The target is a hydrolase from Legionella.

Target sequence: MTKYQLAVFDWEGTLADTLGQILIILATEAKRLDMGAIDEYSARQSLQFGLVVAIKKLFPDAAREKQALLLEATQKALALRTTDAYLMPGAAELLARMKKAGMDLAIATNKGHSSLQRALKGSGLQSFFSITRSAGQAPAKPCPQMLEEIMACLGVMPRETIMIGDSASDMEMAQKAGVDAVGVDFYDQSDQNKELREAGALHVFNSYEQLADFLQV

Starting minibinder sequence: MKEEEKKKLLEVVENKKGFDFLKDNGFPLTEKAYEEGSDMAYKIVDDMIDILPPEKIKEILKKADKYMKQ

Computed backbone of the complex, before any changes:
Amino acid sequence: MTKYQLAVFDWEGTLADTLGQILIILATEAKRLDMGAIDEYSARQSLQFGLVVAIKKLFPDAAREKQALLLEATQKALALRTTDAYLMPGAAELLARMKKAGMDLAIATNKGHSSLQRALKGSGLQSFFSITRSAGQAPAKPCPQMLEEIMACLGVMPRETIMIGDSASDMEMAQKAGVDAVGVDFYDQSDQNKELREAGALHVFNSYEQLADFLQV
Amino acid sequence: MKEEEKKKLLEVVENKKGFDFLKDNGFPLTEKAYEEGSDMAYKIVDDMIDILPPEKIKEILKKADKYMKQ
């Protein structure tokens, strides 16, 4: 059994793969508009800076009107989706295993509260989490307050808590709260592994099976 | 007019609440993008103004202003 009683997750890039979902839609619309194939690695890097930046980088030679059509088509396709349910591989299984092992689960995210609640409902993960904290309910990460409020609400000590995230702000938040942190890096984007370790991650995992092994769940 | 809209968009992108509004409304931005700072903010704004028609920019600004006042 793990020493941790509480696991706190970031949402985007940790449990949710919204960039992967958007990439699929963008690739589909680009094909429909006869704009060519997308390199997935480059697309993921660009999409983190927004659809507009991504389209300009991925299709720099396309006419401005084609770029605008692609943007509009992609935004419309995204708006027609009822859920942000594209999860990282093994996320739901990991959460179920952690709950079965008796851990409390929580989310600390800079995503807005209403947006998080829609995503949780659409993904079917809402019932796993005892508590969530979003930006606006508390100061944004890397401020430790989200994490401190979660621990206080559940009555769990920092040494019994683990933070799981994909960004340096997750690691810094955990450090400020005296909480162990681990990183996840599913797609080897840029220098993410190095950045997470430099920010204080104890380990960086490439899959949720690796994290499950670490937690002995 | 375009310069005023650029200034307003930059204010939205550089403000955390405004940045988060864009994330939730079809511009899949990340915390890393926000942490890149002012140079990235200018690039985002320039690309938006380049691709989007002016009426769309005005709509975005109106919605962002309403959201940021909460």

All structures and effects on binding described here were computed, and none was measured experimentally.

## Design 1: Pro28Leu

With Pro28Leu, the binder was predicted to bind far better than the starting design, and it became the incumbent. The loop proline had rested against target Ile22 and Leu51; leucine kept both contacts and also reached target Leu78. Next door, binder Phe27 gained a backbone-to-backbone hydrogen bond with target Leu51, although binder Lys32 lost its salt bridge to target Glu195. Removing the proline ring may have let the loop settle against the target, with the added hydrophobic contact possibly helping.

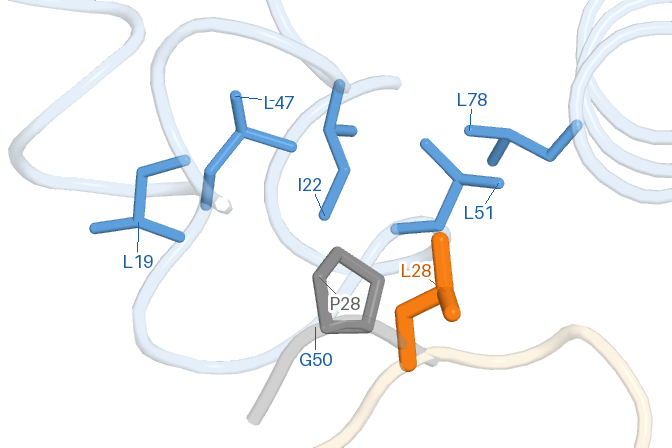
Pro28Leu, with the old side chain in gray, the new in orange, and target Leu19, Ile22, Leu47, Gly50, Leu51 and Leu78 in blue. Here and below, any dashes link polar atoms that lie close in one sampled model; the text counts only contacts that most of the models share.

## Design 2: Asp50Leu/Ile51Thr

Asp50Leu/Ile51Thr, in helix 4, was predicted to bind far worse than the incumbent. Binder Asp50 had formed salt bridges with target Lys56 and Arg64, while binder Ile51 lay against target Lys56, Gln67 and Ala68. The variant could not be placed reliably, so its contacts were unknown. Losing charge complementarity, hydrophobic bulk or both could have been responsible.

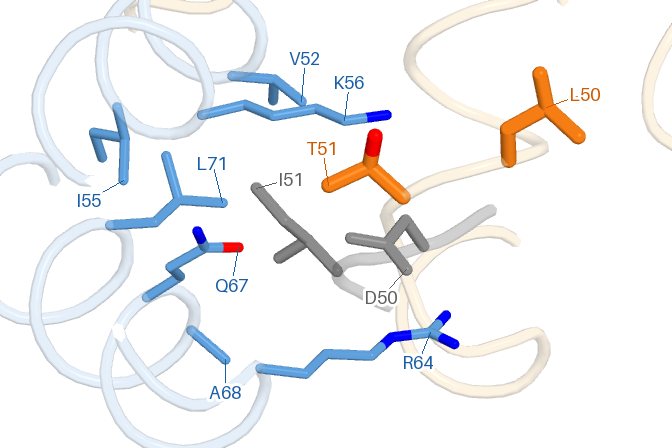
Asp50Leu/Ile51Thr beside target Val52, Lys56, Arg64, Gln67 and Ala68.

## Design 3: Leu28Ser/Ala33Ile

The Leu28Ser/Ala33Ile design was predicted to bind much worse, and no dependable binding mode emerged. Serine removed the nonpolar side chain that had met target Ile22, Leu51 and Leu78. In helix 3, isoleucine may have crowded the spot where the small Ala33 sat against target Phe49. The two effects could not be separated.

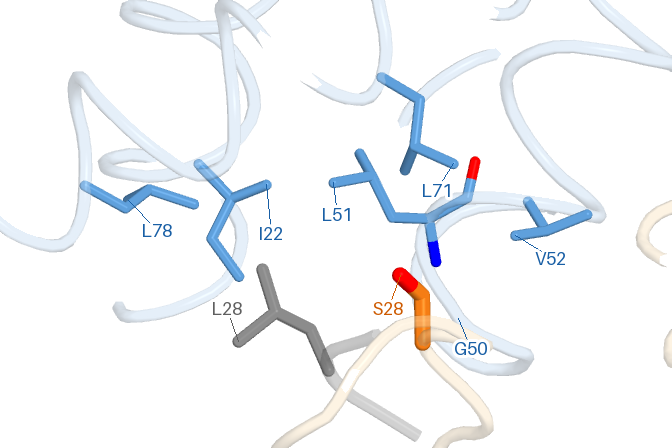
Leu28Ser, overlaid on the earlier design's pose, with target Ile22, Leu51 and Leu78.

## Design 4: Gly26Ala/Met48Ile

Gly26Ala/Met48Ile made predicted binding worse. Both positions kept their contacts: the loop backbone at 26 still hydrogen-bonded to target Gln75, and the helix 4 side chain at 48 still met target Val52. Nearby, however, binder Phe27 came off target Val52, and binder Leu28 traded target Ile22 and Leu78 for Leu71. This disturbance of the loop apparently outweighed a new salt bridge between binder Lys56 and target Glu72.

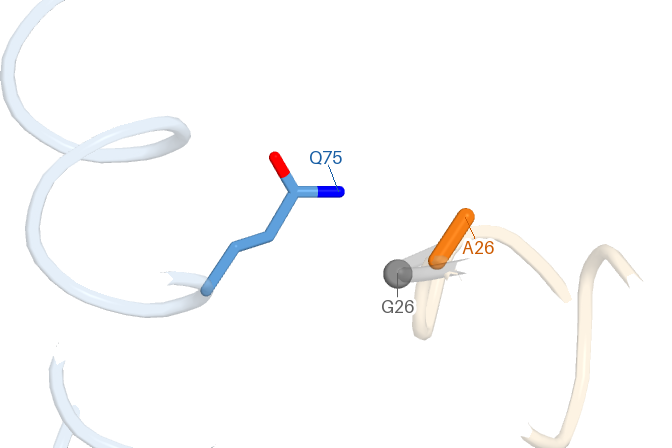
Gly26Ala next to target Gln75.

## Design 5: Phe27Leu/Ile51Val

Combining Phe27Leu with Ile51Val gave a design predicted to bind far worse. Each substitution trimmed a hydrophobic contact residue, Phe27 against target Val52 and Ile51 against target Lys56, Gln67 and Ala68. The smaller side chains may have filled these sites poorly, but the modelled complex was too uncertain to tell.

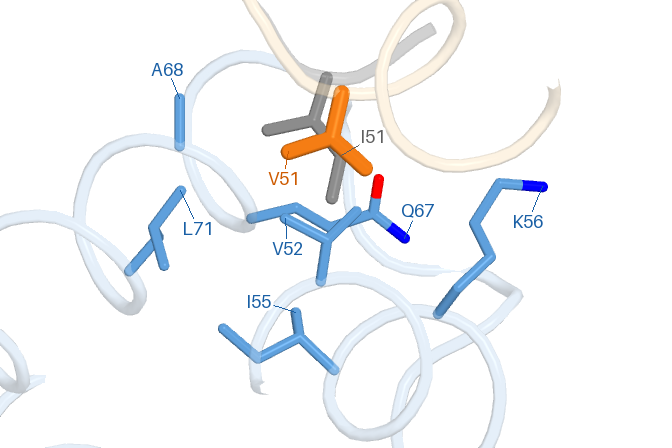
Ile51Val among target Val52, Ile55, Lys56, Gln67, Ala68 and Leu71.

## Design 6: Phe27Asn/Asp50Gln

Predicted binding was far worse with Phe27Asn/Asp50Gln. Binder Asn27 preserved the backbone hydrogen bond to target Leu51 but lost the ring's contact with target Val52. Binder Gln50 still hydrogen-bonded to target Lys56 and, through its backbone, to Arg64, but a neutral amide could not keep the salt bridges. Hydrogen bonds alone seemed a poor replacement for the lost packing and charge.

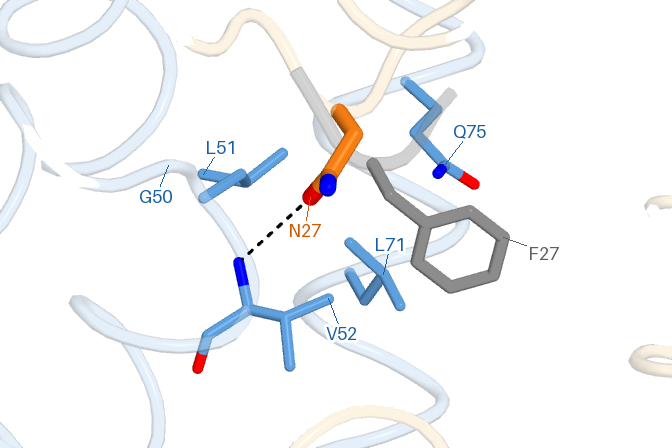
Phe27Asn with target Gly50, Leu51, Val52, Leu71 and Gln75.

## Design 7: Ala33Gln/Asp50Glu

Ala33Gln/Asp50Glu was predicted to bind worse than the incumbent. Where Ala33 had touched target Phe49, glutamine lay against target Gln48 and hydrogen-bonded to the backbone of target Leu47 and Gln48. Binder Glu50 kept the salt bridge to target Lys56 but held Arg64 only through a backbone hydrogen bond.

The binder also shifted, perhaps to accommodate the longer side chains. Its Leu28 left target Ile22 and Leu78, and its Lys23 approached the like-charged target Lys111, changes that plausibly outweighed the new hydrogen bonds.

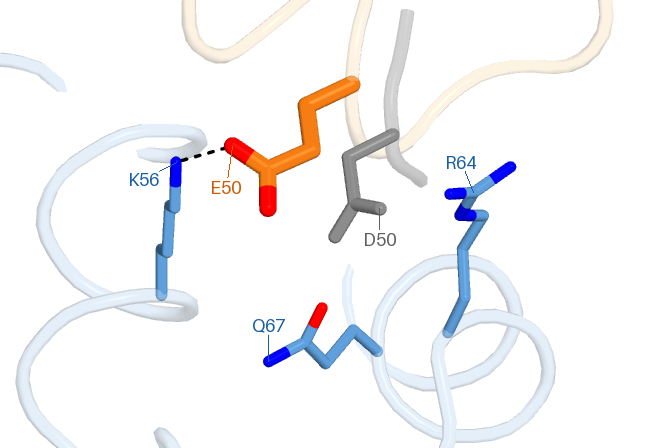
Asp50Glu facing target Lys56, Arg64 and Gln67.

## Design 8: Met48Ser

Met48Ser left predicted binding essentially unchanged and was not carried forward. Serine only grazed target Val52, against which methionine had packed, while binder Lys32 recovered its salt bridge to target Glu195. Either the methionine contact contributed little or the restored ion pair made up for it.

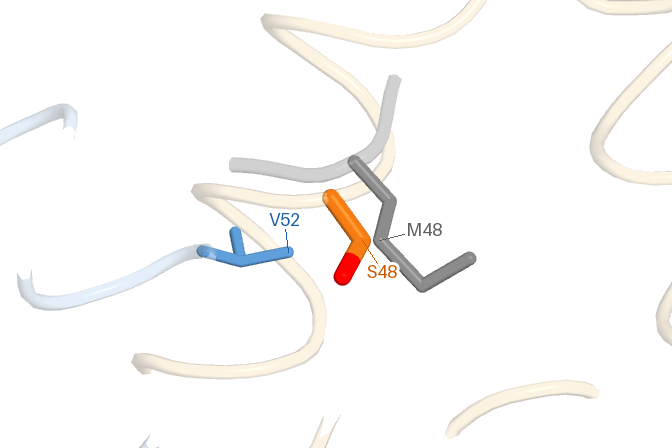
Met48Ser beside target Val52.

## Design 9: Ala33Asn/Ile44Thr

The binder carrying Ala33Asn/Ile44Thr was predicted to bind far worse. Ala33 had sat against target Phe49, and Ile44, in helix 4, had lightly brushed target Phe49 and Val53. Polar groups may have been unwelcome beside this hydrophobic patch, although there was no trustworthy placement from which to judge.

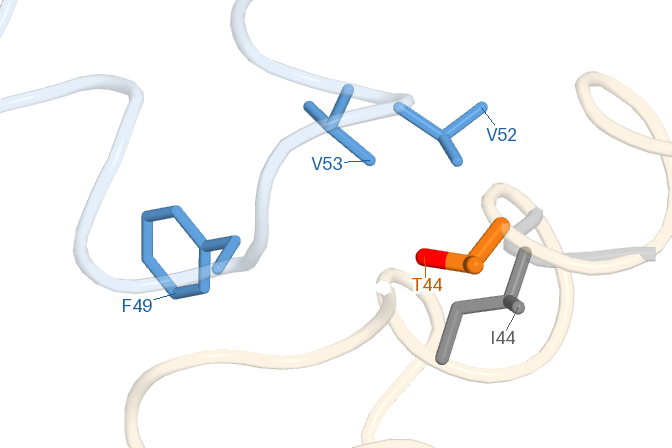
Ile44Thr near target Phe49, Val52 and Val53.

## Design 10: Glu36Arg/Val45Ala

Glu36Arg/Val45Ala was predicted to bind better, and both substitutions joined Pro28Leu in the incumbent. In helix 3, Arg36 retained the glutamate's contact with target Phe49 and added a salt bridge to target Glu195. Its neighbour Glu35 gained a contact with target Ala168 and a hydrogen bond to the backbone of target Ser169.

Arginine suits such a site because it can lie along an aromatic ring while reaching a carboxylate. Binder position 45 made no consistent target contact before or after, so the charge reversal was the likelier cause, though it was never tested alone.

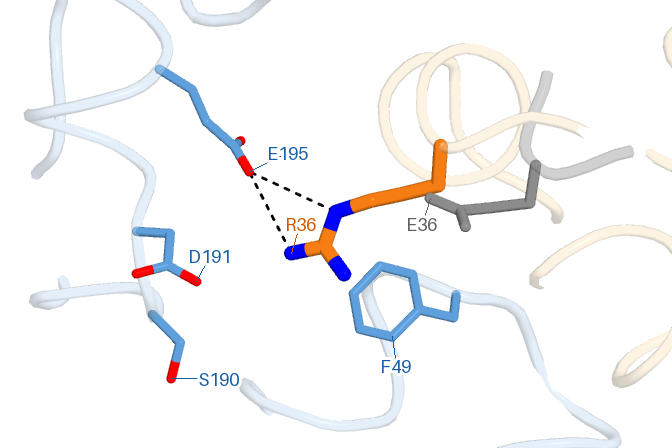
Glu36Arg with target Phe49, Ser190, Asp191 and Glu195.

## Design 11: Met48Leu

Met48Leu was predicted to bind worse than the new incumbent. Leucine still met target Val52, but binder Glu35 lost its contact with target Ala168, and binder Leu52 came away from target Leu71. Since serine had been tolerated and isoleucine had appeared in a poorer design, branched bulk here may have altered how the binder was seated.

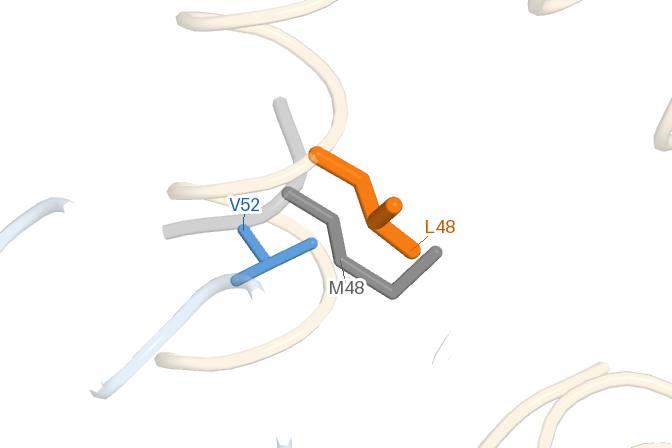
Met48Leu against target Val52.

## Design 12: Phe27Pro/Leu28Ala

With Phe27Pro/Leu28Ala, predicted binding was far worse, and the binder found no well-defined position. Proline lacks an amide hydrogen and restricts the backbone, so it probably compromised the hydrogen bond to target Leu51 as well as removing the aromatic ring from target Val52. Alanine, meanwhile, offered little to target Ile22, Leu51 and Leu78, which leucine had covered.

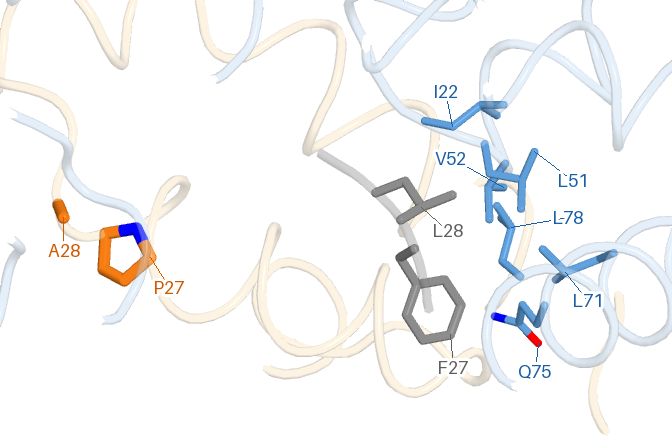
Phe27Pro/Leu28Ala, overlaid on the earlier design's pose, with target Ile22, Leu51, Val52 and Leu78.

## Design 13: Leu28Asn/Pro53Gly

The Leu28Asn/Pro53Gly design was predicted to bind better and became the incumbent, retaining Glu36Arg/Val45Ala. Binder Asn28 touched target Ile22 but gave up Leu51 and Leu78. In the loop after helix 4, Gly53 just brushed target Arg64, where proline had made no lasting contact. Arg64 also gained a hydrogen bond to the backbone of binder Ile51, while losing its salt bridge and backbone hydrogen bond with binder Asp50.

These contacts did not readily explain the gain. Glycine may have relaxed the end of the helix, but neither substitution was isolated. Leucine at 28 was evidently dispensable in this setting, which suggested that the first design owed much to the removal of proline.

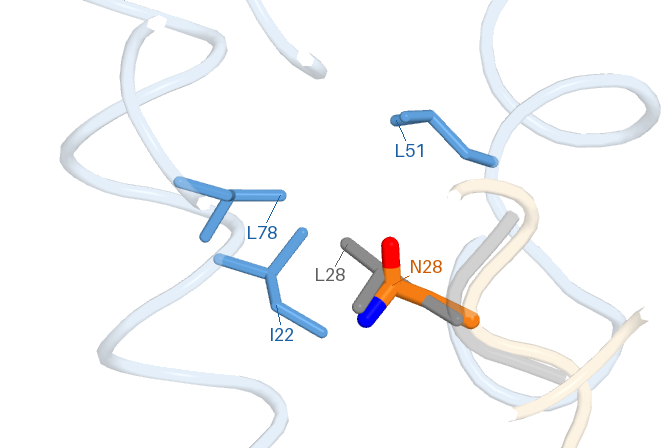
Leu28Asn beside target Ile22, Leu51 and Leu78.

## Design 14: Phe27Val

On its own, Phe27Val was predicted to bind far worse. Valine only skimmed target Leu51, Val52 and Gln75, losing both the backbone hydrogen bond and the packing that phenylalanine had provided. Binder Asn28 moved from target Ile22 to Leu51, and binder Ile51 picked up target Val52 but lost its hydrogen bond to Arg64. This was the clearest evidence for the importance of Phe27, whose large ring probably anchored the loop.

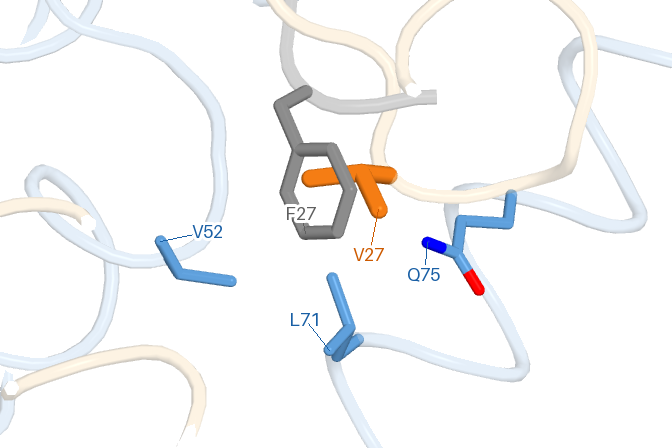
Phe27Val with target Val52, Leu71 and Gln75.

## Design 15: Gly26Tyr/Lys43Met

Gly26Tyr/Lys43Met was predicted to bind much worse and yielded no reliable arrangement of the complex. The backbone of binder Gly26 had hydrogen-bonded to target Gln75, and Lys43, in helix 4, had leaned on target Val53. Tyrosine may have been too large for the loop or unable to adopt the glycine's conformation, but a cost from replacing the lysine could not be excluded.

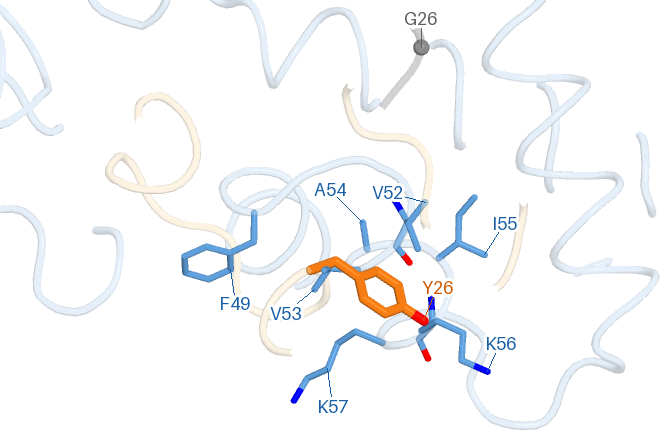
Gly26Tyr, overlaid on the earlier design's pose, with target Phe49, Val52, Val53, Ile55 and Lys56.

## The final design and the target's preferences

The best overall was design 13, which carried Pro28Asn/Glu36Arg/Val45Ala/Pro53Gly relative to the start. It was predicted to bind far better than the starting binder, with a confidently modelled interface.

Final sequence: MKEEEKKKLLEVVENKKGFDFLKDNGFNLTEKAYERGSDMAYKIADDMIDILGPEKIKEILKKADKYMKQ

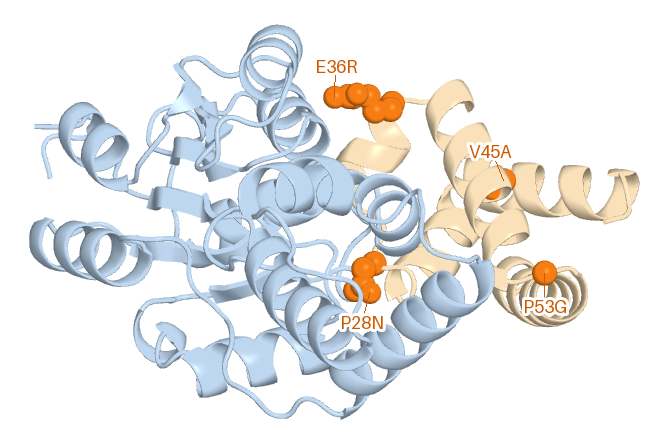
The final complex, with the target in pale blue, the binder in pale orange, and side chains that differ from the start as orange spheres.

Most clearly, the predictions favored phenylalanine at binder position 27, with its ring on target Val52 and its backbone bonded to target Leu51. Beside it, they favored keeping Gly26 and replacing Pro28 with leucine or, alongside Gly53, asparagine. Around target Phe49, the best binder had a small Ala33, a nonpolar Met40 and a long, positive Arg36, which joined binder Lys32 in pairing with target Glu195. In helix 4, it kept an acidic Asp50 opposite target Lys56, with hydrophobic Ile51 against target Gln67 and Ala68 and Leu52 against target Leu71.

Single substitutions argued against valine at binder position 27, proline at 28 and leucine at 48, where methionine or serine served about equally. The predictions also disfavored every other replacement tried for Phe27, larger residues at 26 or 33, serine or alanine at 28, smaller residues at 51 and the replacements tried for Asp50, although these cautions rested on paired substitutions and were less certain.